The target was ribose 5-phosphate isomerase B, a bacterial enzyme of sugar phosphate metabolism. The site lay along an exposed strand, the loop following it and the neighboring helices, and the binder was a nanobody that reached it with CDR2 and CDR3. Every structure and outcome here was computed, with no binding measurement behind it.

The target sequence: MRYRIAIGADHGGFELKEELKGFLREMGHQVQDLGTQGEESVHYPGFAVLVARQICQGEADRGILICGTGIGMSIVANRFPGVRAALCHDLYTAIMSRKHNDANCLVLGGRVLGKGLAKEMVRVWLETSFEGGRHELRLAQIRELEKQIPDQGGGC

The starting nanobody: QVQLQESGGGLVQAGGSLRVSCAASGRTSGIKDMAWFRQAPGKEREFLAAMNVNGAADYGDSVRGRFTISRDYAKNSVDLQLDGLRPEDTAVYYCAAADRFPWEFIVSSFDYWGQGTQVTVSS

Predicted complex (target, then binder):
């Protein structure tokens, strides 16, 4: 399956972002790099917003976000309706985020993960299908909860 | 309506360096990405490098490590530093711009094109 993937990182994730761009393109995916441009210190929330909006608006099929630990990126991305960002640190959580949670955004810690593990996590994450069934019922509950949250400026 | 004008082409010895520049004018506020391509005689137009409004850069495989793209957002211009030039780098170098973030760096992804500037690398 060939995906349209939006990728973003702060300075702590820049090197891994550049590595993953090449890897994703070698796998045959289309990649849109939304920044950052280098290793100089930047504020991560803007890059998380750019990627989350691509997913929320239906322009990207998947997102990948990287900062030092991934924690901040996951916090921001999950503010967007329809974005299911999963902070993963190993192959098991990467696989299960797809099988059970239909994650559409993978979040990685660039200071936590080595390039080899990150590549394997990305590969299995993109190849693993959502299982549906009872897991779809739980996602429906999340979508219903999103409707109960007051509009903070139109979501996407 | 965007106009792109390349400059900085010329003749250079193998191993040398050259800097080509592209100035954008007109209705430039919608430009999301600017890129360089080249076309050698008898060949198809080849992607070299791109830089978007967020500063993300991408490079074609044939030039990675030798060419460096930079952008001046205030001037809506993009430069390509050509280092380690070889005779096979001889081509017309084209500036391109897009009103969207491209998913692929191919000719059809870009909406606006310059006239090109000739770069010739002698042995």
């Amino acid at each position: 399956m060939r995906y349209r993937i939006a990728i973003g990182a702060d300075h702590g994730g820049f090197e891994l972002k550049e590595e993953l761009k090449g890897f994703l393109r070698e796998m045959g995916h289309q990649v849109q790099d939304l920044g950052t441009q280098g290793e100089e210190s930047v504020h991560y929330p803007g890059f998380a917003v750019l990627v989350a909006r691509q997913i929320c608006q239906g322009e990207a099929d998947r997102g990948i976000l990287i900062c030092g630990t991934g924690i901040g990126m996951s916090i921001v991305a999950n503010r967007f309706p329809g974005v299911r960002a999963a902070l993963c640190h190993d192959l098991y959580t990467a696989i299960m985020s797809r099988k059970h949670n239909d994650a559409n955004c993978l979040v990685l810690g660039g200071r936590v993960l080595g390039k080899g593990l990150a590549k394997e996590m990305v590969r299995v994450w993109l190849e693993t299908s959502f299982e549906g069934g009872r897991h779809e019922l739980r996602l429906a509950q999340i979508r219903e909860l999103e409707k109960q949250i007051p509009d903070q400026g139109g979501g996407c | 309506q965007v106009q792109l004008q390349e400059s900085g082409g010329g003749l250079v010895q193998a191993g040398g360096s050259l800097r080509v520049s592209c100035a954008a004018s007109g209705r430039t506020s919608g430009i999301k990405d600017m890129a360089w391509f080249r076309q050698a005689p008898g060949k198809e137009r080849e992607f070299l490098a791109a830089m978007n409004v967020n500063g993300a850069a991408d490079y074609g495989d044939s030039v990675r490590g030798r060419f460096t793209i930079s952008r001046d957002y205030a001037k809506n211009s993009v430069d390509l530093q050509l280092d380690g030039l070889r005779p096979e780098d001889t081509a017309v170098y084209y500036c391109a711009a897009a009103d969207r973030f491209p998913w692929e760096f191919i000719v059809s992804s870009f909406d606006y094109w310059g006239q090109g500037t000739q770069v010739t690398v002698s042995s």

Numbering ran sequentially along each chain, without an antibody scheme. At the start, the binder's CDR2 met the target around Asp33 and Leu34, while CDR3 lay over the stretch from Gln30 to Gln32. Each mutant was compared with the parent sequence, meaning the best design up to that point.

The first mutant was Asp58→Thr/Trp103→Phe. In CDR2, Asp58 had formed salt bridges with the target's Lys21 and Arg25, close to the like-charged Asp33. In CDR3, Trp103 had covered the target's Arg4, Ile5, Gln30, Val31, Gln32 and Ala60. The double mutation severely compromised predicted affinity. No reliable pose emerged, and the cost of removing the charge could not be separated from that of shrinking the ring.

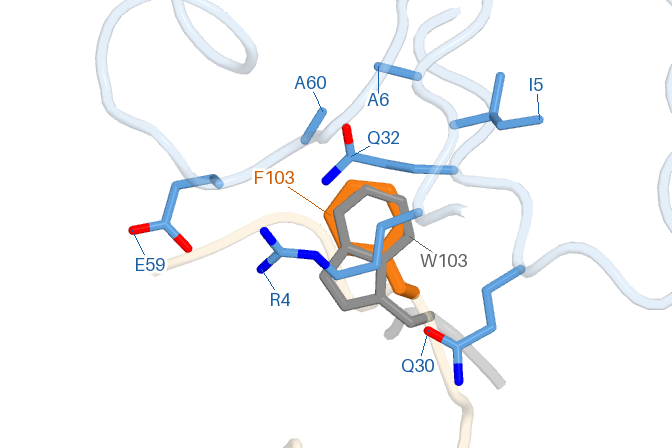
Trp103→Phe near the target's Arg4, Gln30, Gln32 and Ala60, with the old side chain gray, the new one orange and target residues blue. Only one of the repeated predictions is pictured each time, with dashes for its possible hydrogen bonds; the description keeps to bonds found in a majority of the models.

Phe105→Asp changed a CDR3 residue that only grazed the target's Arg25. In this variant, the binder's modelled hold was far weaker. The complex could not be placed with confidence. So slight a contact did not explain the loss, though the ring may have supported the loop itself.

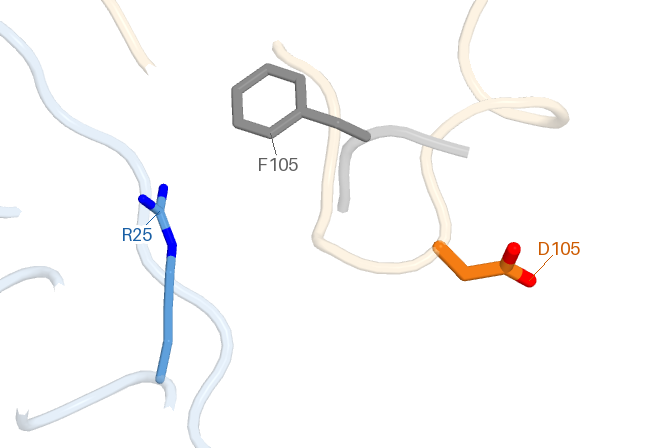
Phe105→Asp, laid onto the parent's pose, with the target's Arg25.

Gly55→Asn/Ala56→Ile altered adjacent CDR2 positions, where glycine had brushed the target's Gln37 and alanine had rested on its Asp33. The variant was predicted to bind better, and it became the parent sequence. Asn55 remained marginal, while Ile56 spread across Asp33, Gly35 and Gln37. Elsewhere, the binder's Arg100 gained a salt bridge to Glu59, Phe101 reached Leu50 and Trp103 reached Glu59. Its Ala57 and Asp58 let go of Lys21, and Asp58 moved clear of Asp33. The added packing plausibly helped, but neither mutation was tested alone.

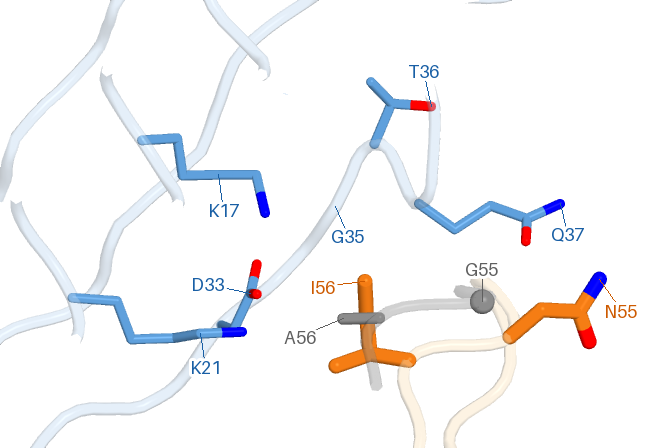
Gly55→Asn/Ala56→Ile with the target's Asp33, Gly35, Thr36 and Gln37.

Next came Asn55→His, at the position skimming the target's Gln37. When introduced into this binder, it greatly impaired predicted binding. Histidine packed against Gln37, but the binder's Trp103 lost touch with the target's Val31. A bulkier residue here may have nudged the whole binder, although these small changes hardly accounted for the size of the drop.

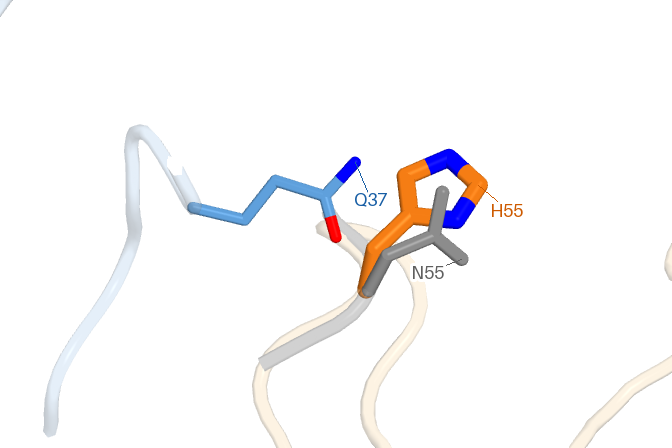
Asn55→His beside the target's Gln37.

Ile56→Arg replaced the side chain lying across the target's Asp33, Gly35 and Gln37. The computed outcome was a large loss of binding. No trustworthy pose was found. Despite the chance of pairing with Asp33, a long, charged side chain probably suited this spot less well than a compact hydrophobic one.

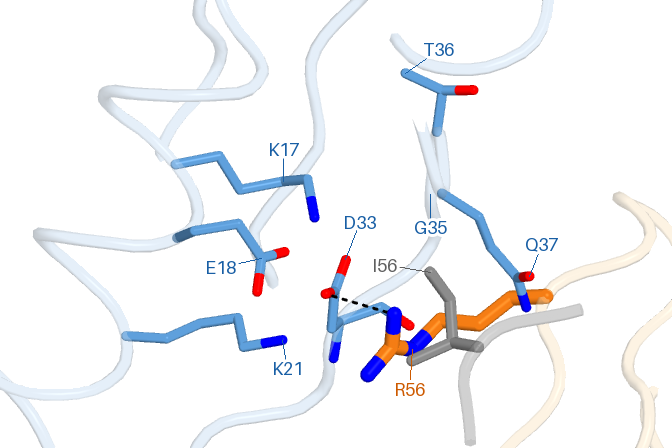
Ile56→Arg with the target's Lys17, Glu18, Lys21, Asp33 and Gln37.

In Asn54→Asp/Pro102→Arg, the CDR2 asparagine had hydrogen-bonded to the backbone of the target's Leu34, and the CDR3 proline had lightly touched its Gln32. These mutations sharply compromised expected affinity. The model settled on no convincing arrangement. Aspartate lacks asparagine's hydrogen-bond donor, and removing proline can loosen a loop, so either could have been responsible.

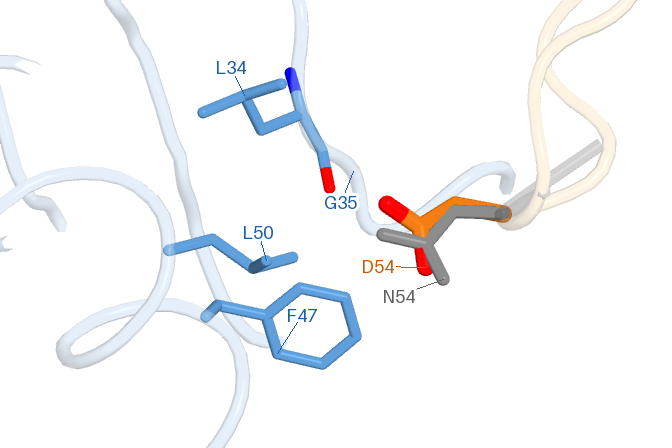
Asn54→Asp, laid onto the parent's pose, with the target's Leu34, Gly35, Phe47 and Leu50.

Phe101→Leu concerned a CDR3 residue whose backbone hydrogen-bonded to the target's Gln32 and which packed against Gln32, Leu34 and Leu50. In this variant, the binder's predicted hold was weaker. Leucine kept the Gln32 contacts but reached neither target leucine, and the binder's Asn54 lost its bond to Leu34. Salt bridges appeared from the binder's Asp58 to Lys21 and from its Glu104 to Arg2, and Glu104 packed on Gln30, but these apparently could not replace the hydrophobic contact.

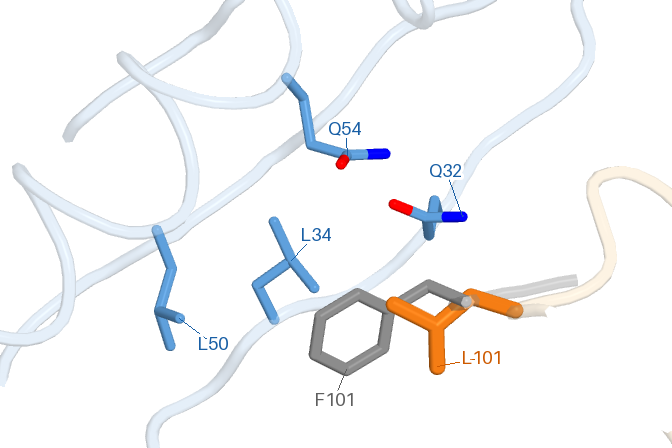
Phe101→Leu with the target's Gln32, Leu34, Leu50 and Gln54.

Trp103→Asn removed the broad ring spanning the target's Arg4, Ile5, Gln30 to Gln32, Glu59 and Ala60. The variant bound far worse, according to the prediction. The pose shifted, with Asn103 hydrogen-bonding to the backbone of the target's Gly28. A few contacts formed elsewhere, but the binder's links from Asn54 to Leu34, Arg100 to Glu59 and Phe101 to Gln32 all broke. This suggested that the tryptophan anchored the whole arrangement.

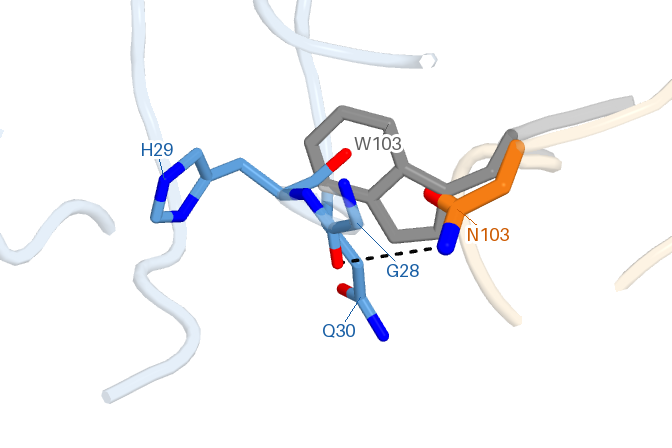
Trp103→Asn, with the old binder laid onto the new pose, near the target's Gly28, His29 and Gln30.

Asp58→Val changed a residue that by now made only glancing contact with the target's Arg25. Introducing it drastically impaired modelled binding. No dependable pose remained, and the parent's contacts did not show why. Both mutants lacking this aspartate had fared badly, so its charge may have mattered near the target's basic residues.

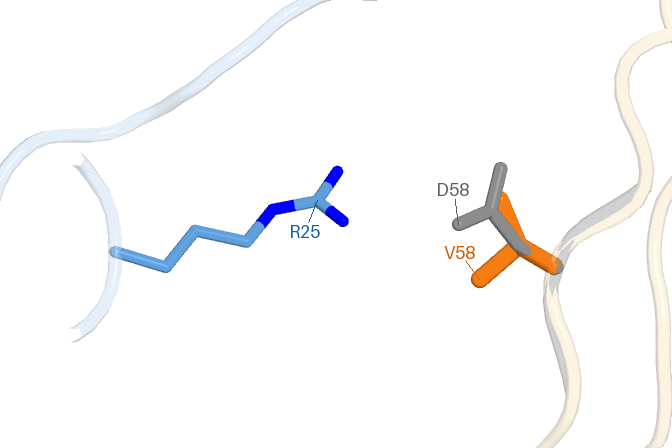
Asp58→Val, laid onto the parent's pose, with the target's Arg25.

Arg100→Lys exchanged one positive residue for another at the CDR3 salt bridge to the target's Glu59. The outcome was a predicted gain in binding, and the mutation was carried forward. Lysine preserved the bridge and also packed against Glu59, so its slimmer end probably allowed a closer fit.

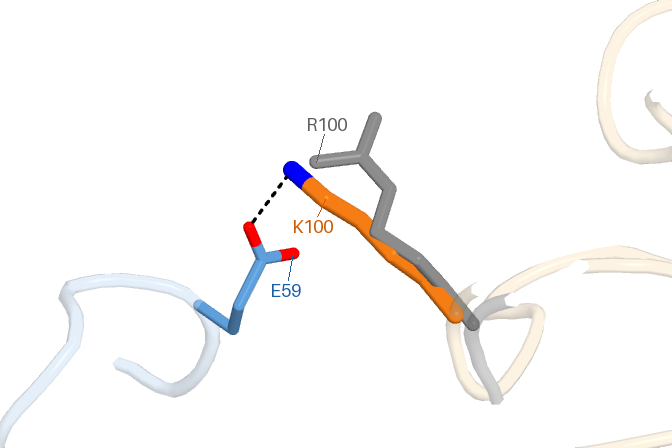
Arg100→Lys beside the target's Glu59.

Phe101→Tyr added a hydroxyl to the ring that lay against the target's Gln32, Leu34 and Leu50. The mutation compromised computed affinity. Tyrosine retained the backbone hydrogen bond and the packing on Gln32 and Leu34, but lost Leu50. Its polar tip was probably unwelcome on that hydrophobic patch.

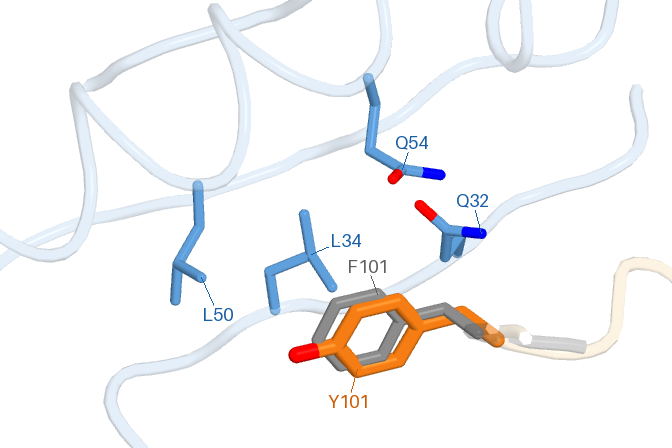
Phe101→Tyr with the target's Gln32, Leu34, Leu50 and Gln54.

Asn55→His/Trp103→Arg combined a change at the light contact with the target's Gln37 and one at the binder's widest contact, which now included the target's Ala6. The binder's expected hold was much weaker. Its position could not be resolved with confidence. Histidine had already been costly alone, so arginine's share was unknown, although it would have put a positive charge near the target's Arg4.

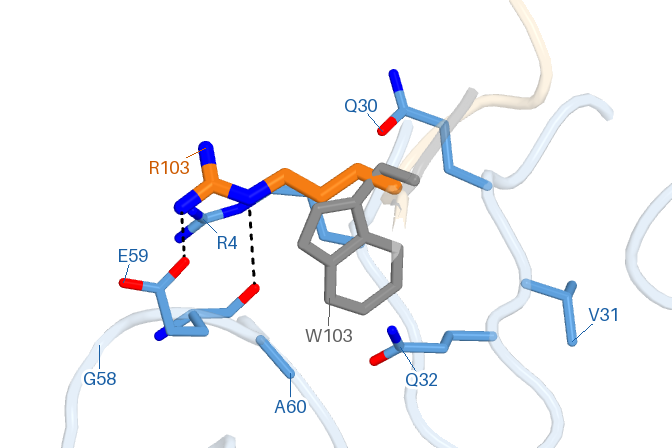
Trp103→Arg with the target's Arg4, Gln30, Gln32, Glu59 and Ala60.

Asn54→Thr returned to the residue hydrogen-bonded to the backbone of the target's Leu34. The variant was modelled as binding better, and it became the parent sequence. Threonine kept the bond and added packing against Leu34 and Phe47, while the binder's Trp103 slipped off Ala6. A hydroxyl paired with a methyl group likely suited this place, where exposed backbone bordered hydrophobic side chains.

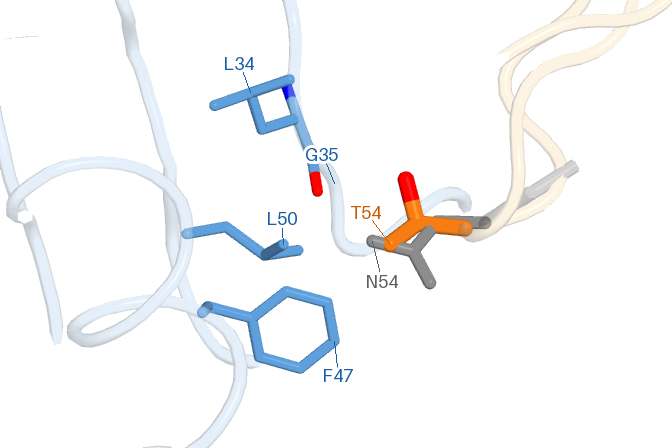
Asn54→Thr with the target's Leu34, Gly35, Phe47 and Leu50.

Phe101→Thr put a small polar residue in place of the ring touching the target's Gln32, Leu34 and Leu50. In this binder, it severely impaired predicted binding. The Gln32 contacts survived, but those with both leucines vanished. Every replacement here had kept the backbone bond and lost Leu50, which pointed to hydrophobic reach as phenylalanine's advantage.

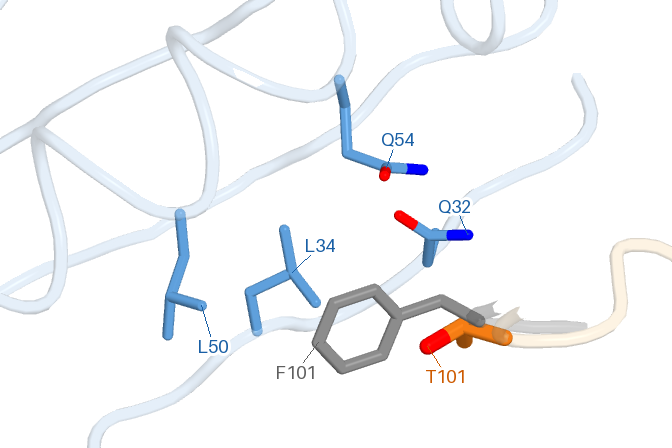
Phe101→Thr with the target's Gln32, Leu34, Leu50 and Gln54.

Ile56→Phe enlarged the side chain resting on the target's Asp33, Gly35 and Gln37. The predicted outcome was a steep loss of binding. Phenylalanine touched the same residues, and the backbone of the binder's Ala57 even gained a hydrogen bond to Gln37, so the contacts did not explain it. As with arginine, the side chain may simply have been too large.

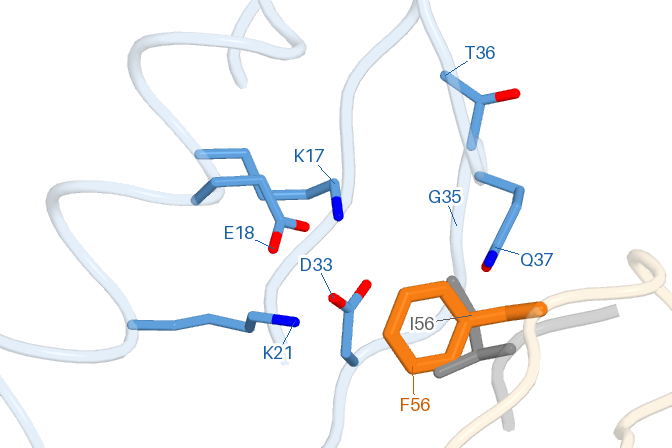
Ile56→Phe with the target's Lys17, Lys21, Asp33, Gly35 and Gln37.

The best design overall carried Asn54→Thr/Gly55→Asn/Ala56→Ile/Arg100→Lys. It was predicted to bind far better than the starting nanobody, with a confidently modelled interface.

Its sequence: QVQLQESGGGLVQAGGSLRVSCAASGRTSGIKDMAWFRQAPGKEREFLAAMNVTNIADYGDSVRGRFTISRDYAKNSVDLQLDGLRPEDTAVYYCAAADKFPWEFIVSSFDYWGQGTQVTVSS

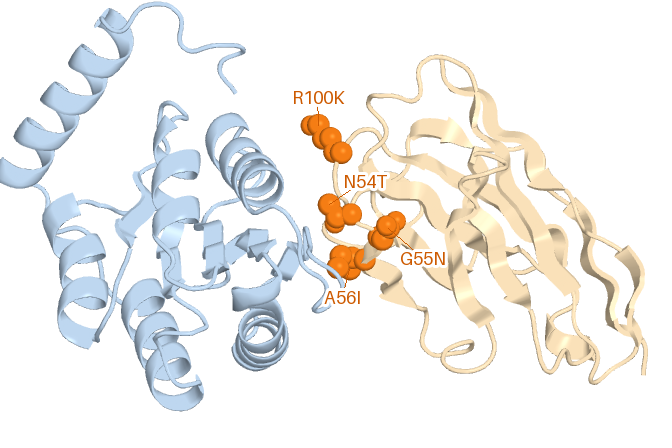
The whole final complex, with the target pale blue, the binder pale orange and the side chains that differ from the start as orange spheres.

For this target, the predictions favored a binder that followed the strand from Gln30 to Leu34 with hydrogen bonds and packed closely on either side. In CDR3, that meant tryptophan at 103 to cover the surface from the target's Arg4 to Ala60, phenylalanine at 101 to reach its Leu34 and Leu50, and lysine at 100 against its Glu59. In CDR2, it meant a small hydrogen-bonding residue with a hydrophobic face at 54, such as threonine, and a compact, branched hydrophobe at 56, such as isoleucine. The binder's Asn52 and Glu104, never varied, supplied further hydrogen bonds to the target's Asp33 backbone and Gln30.

The predictions disfavored histidine at 55, long or aromatic side chains at 56, smaller or more polar ones at 101, and giving up the tryptophan at 103. They also argued for keeping the binder's Asp58 and Phe105, whose replacement was costly even though they scarcely met the target.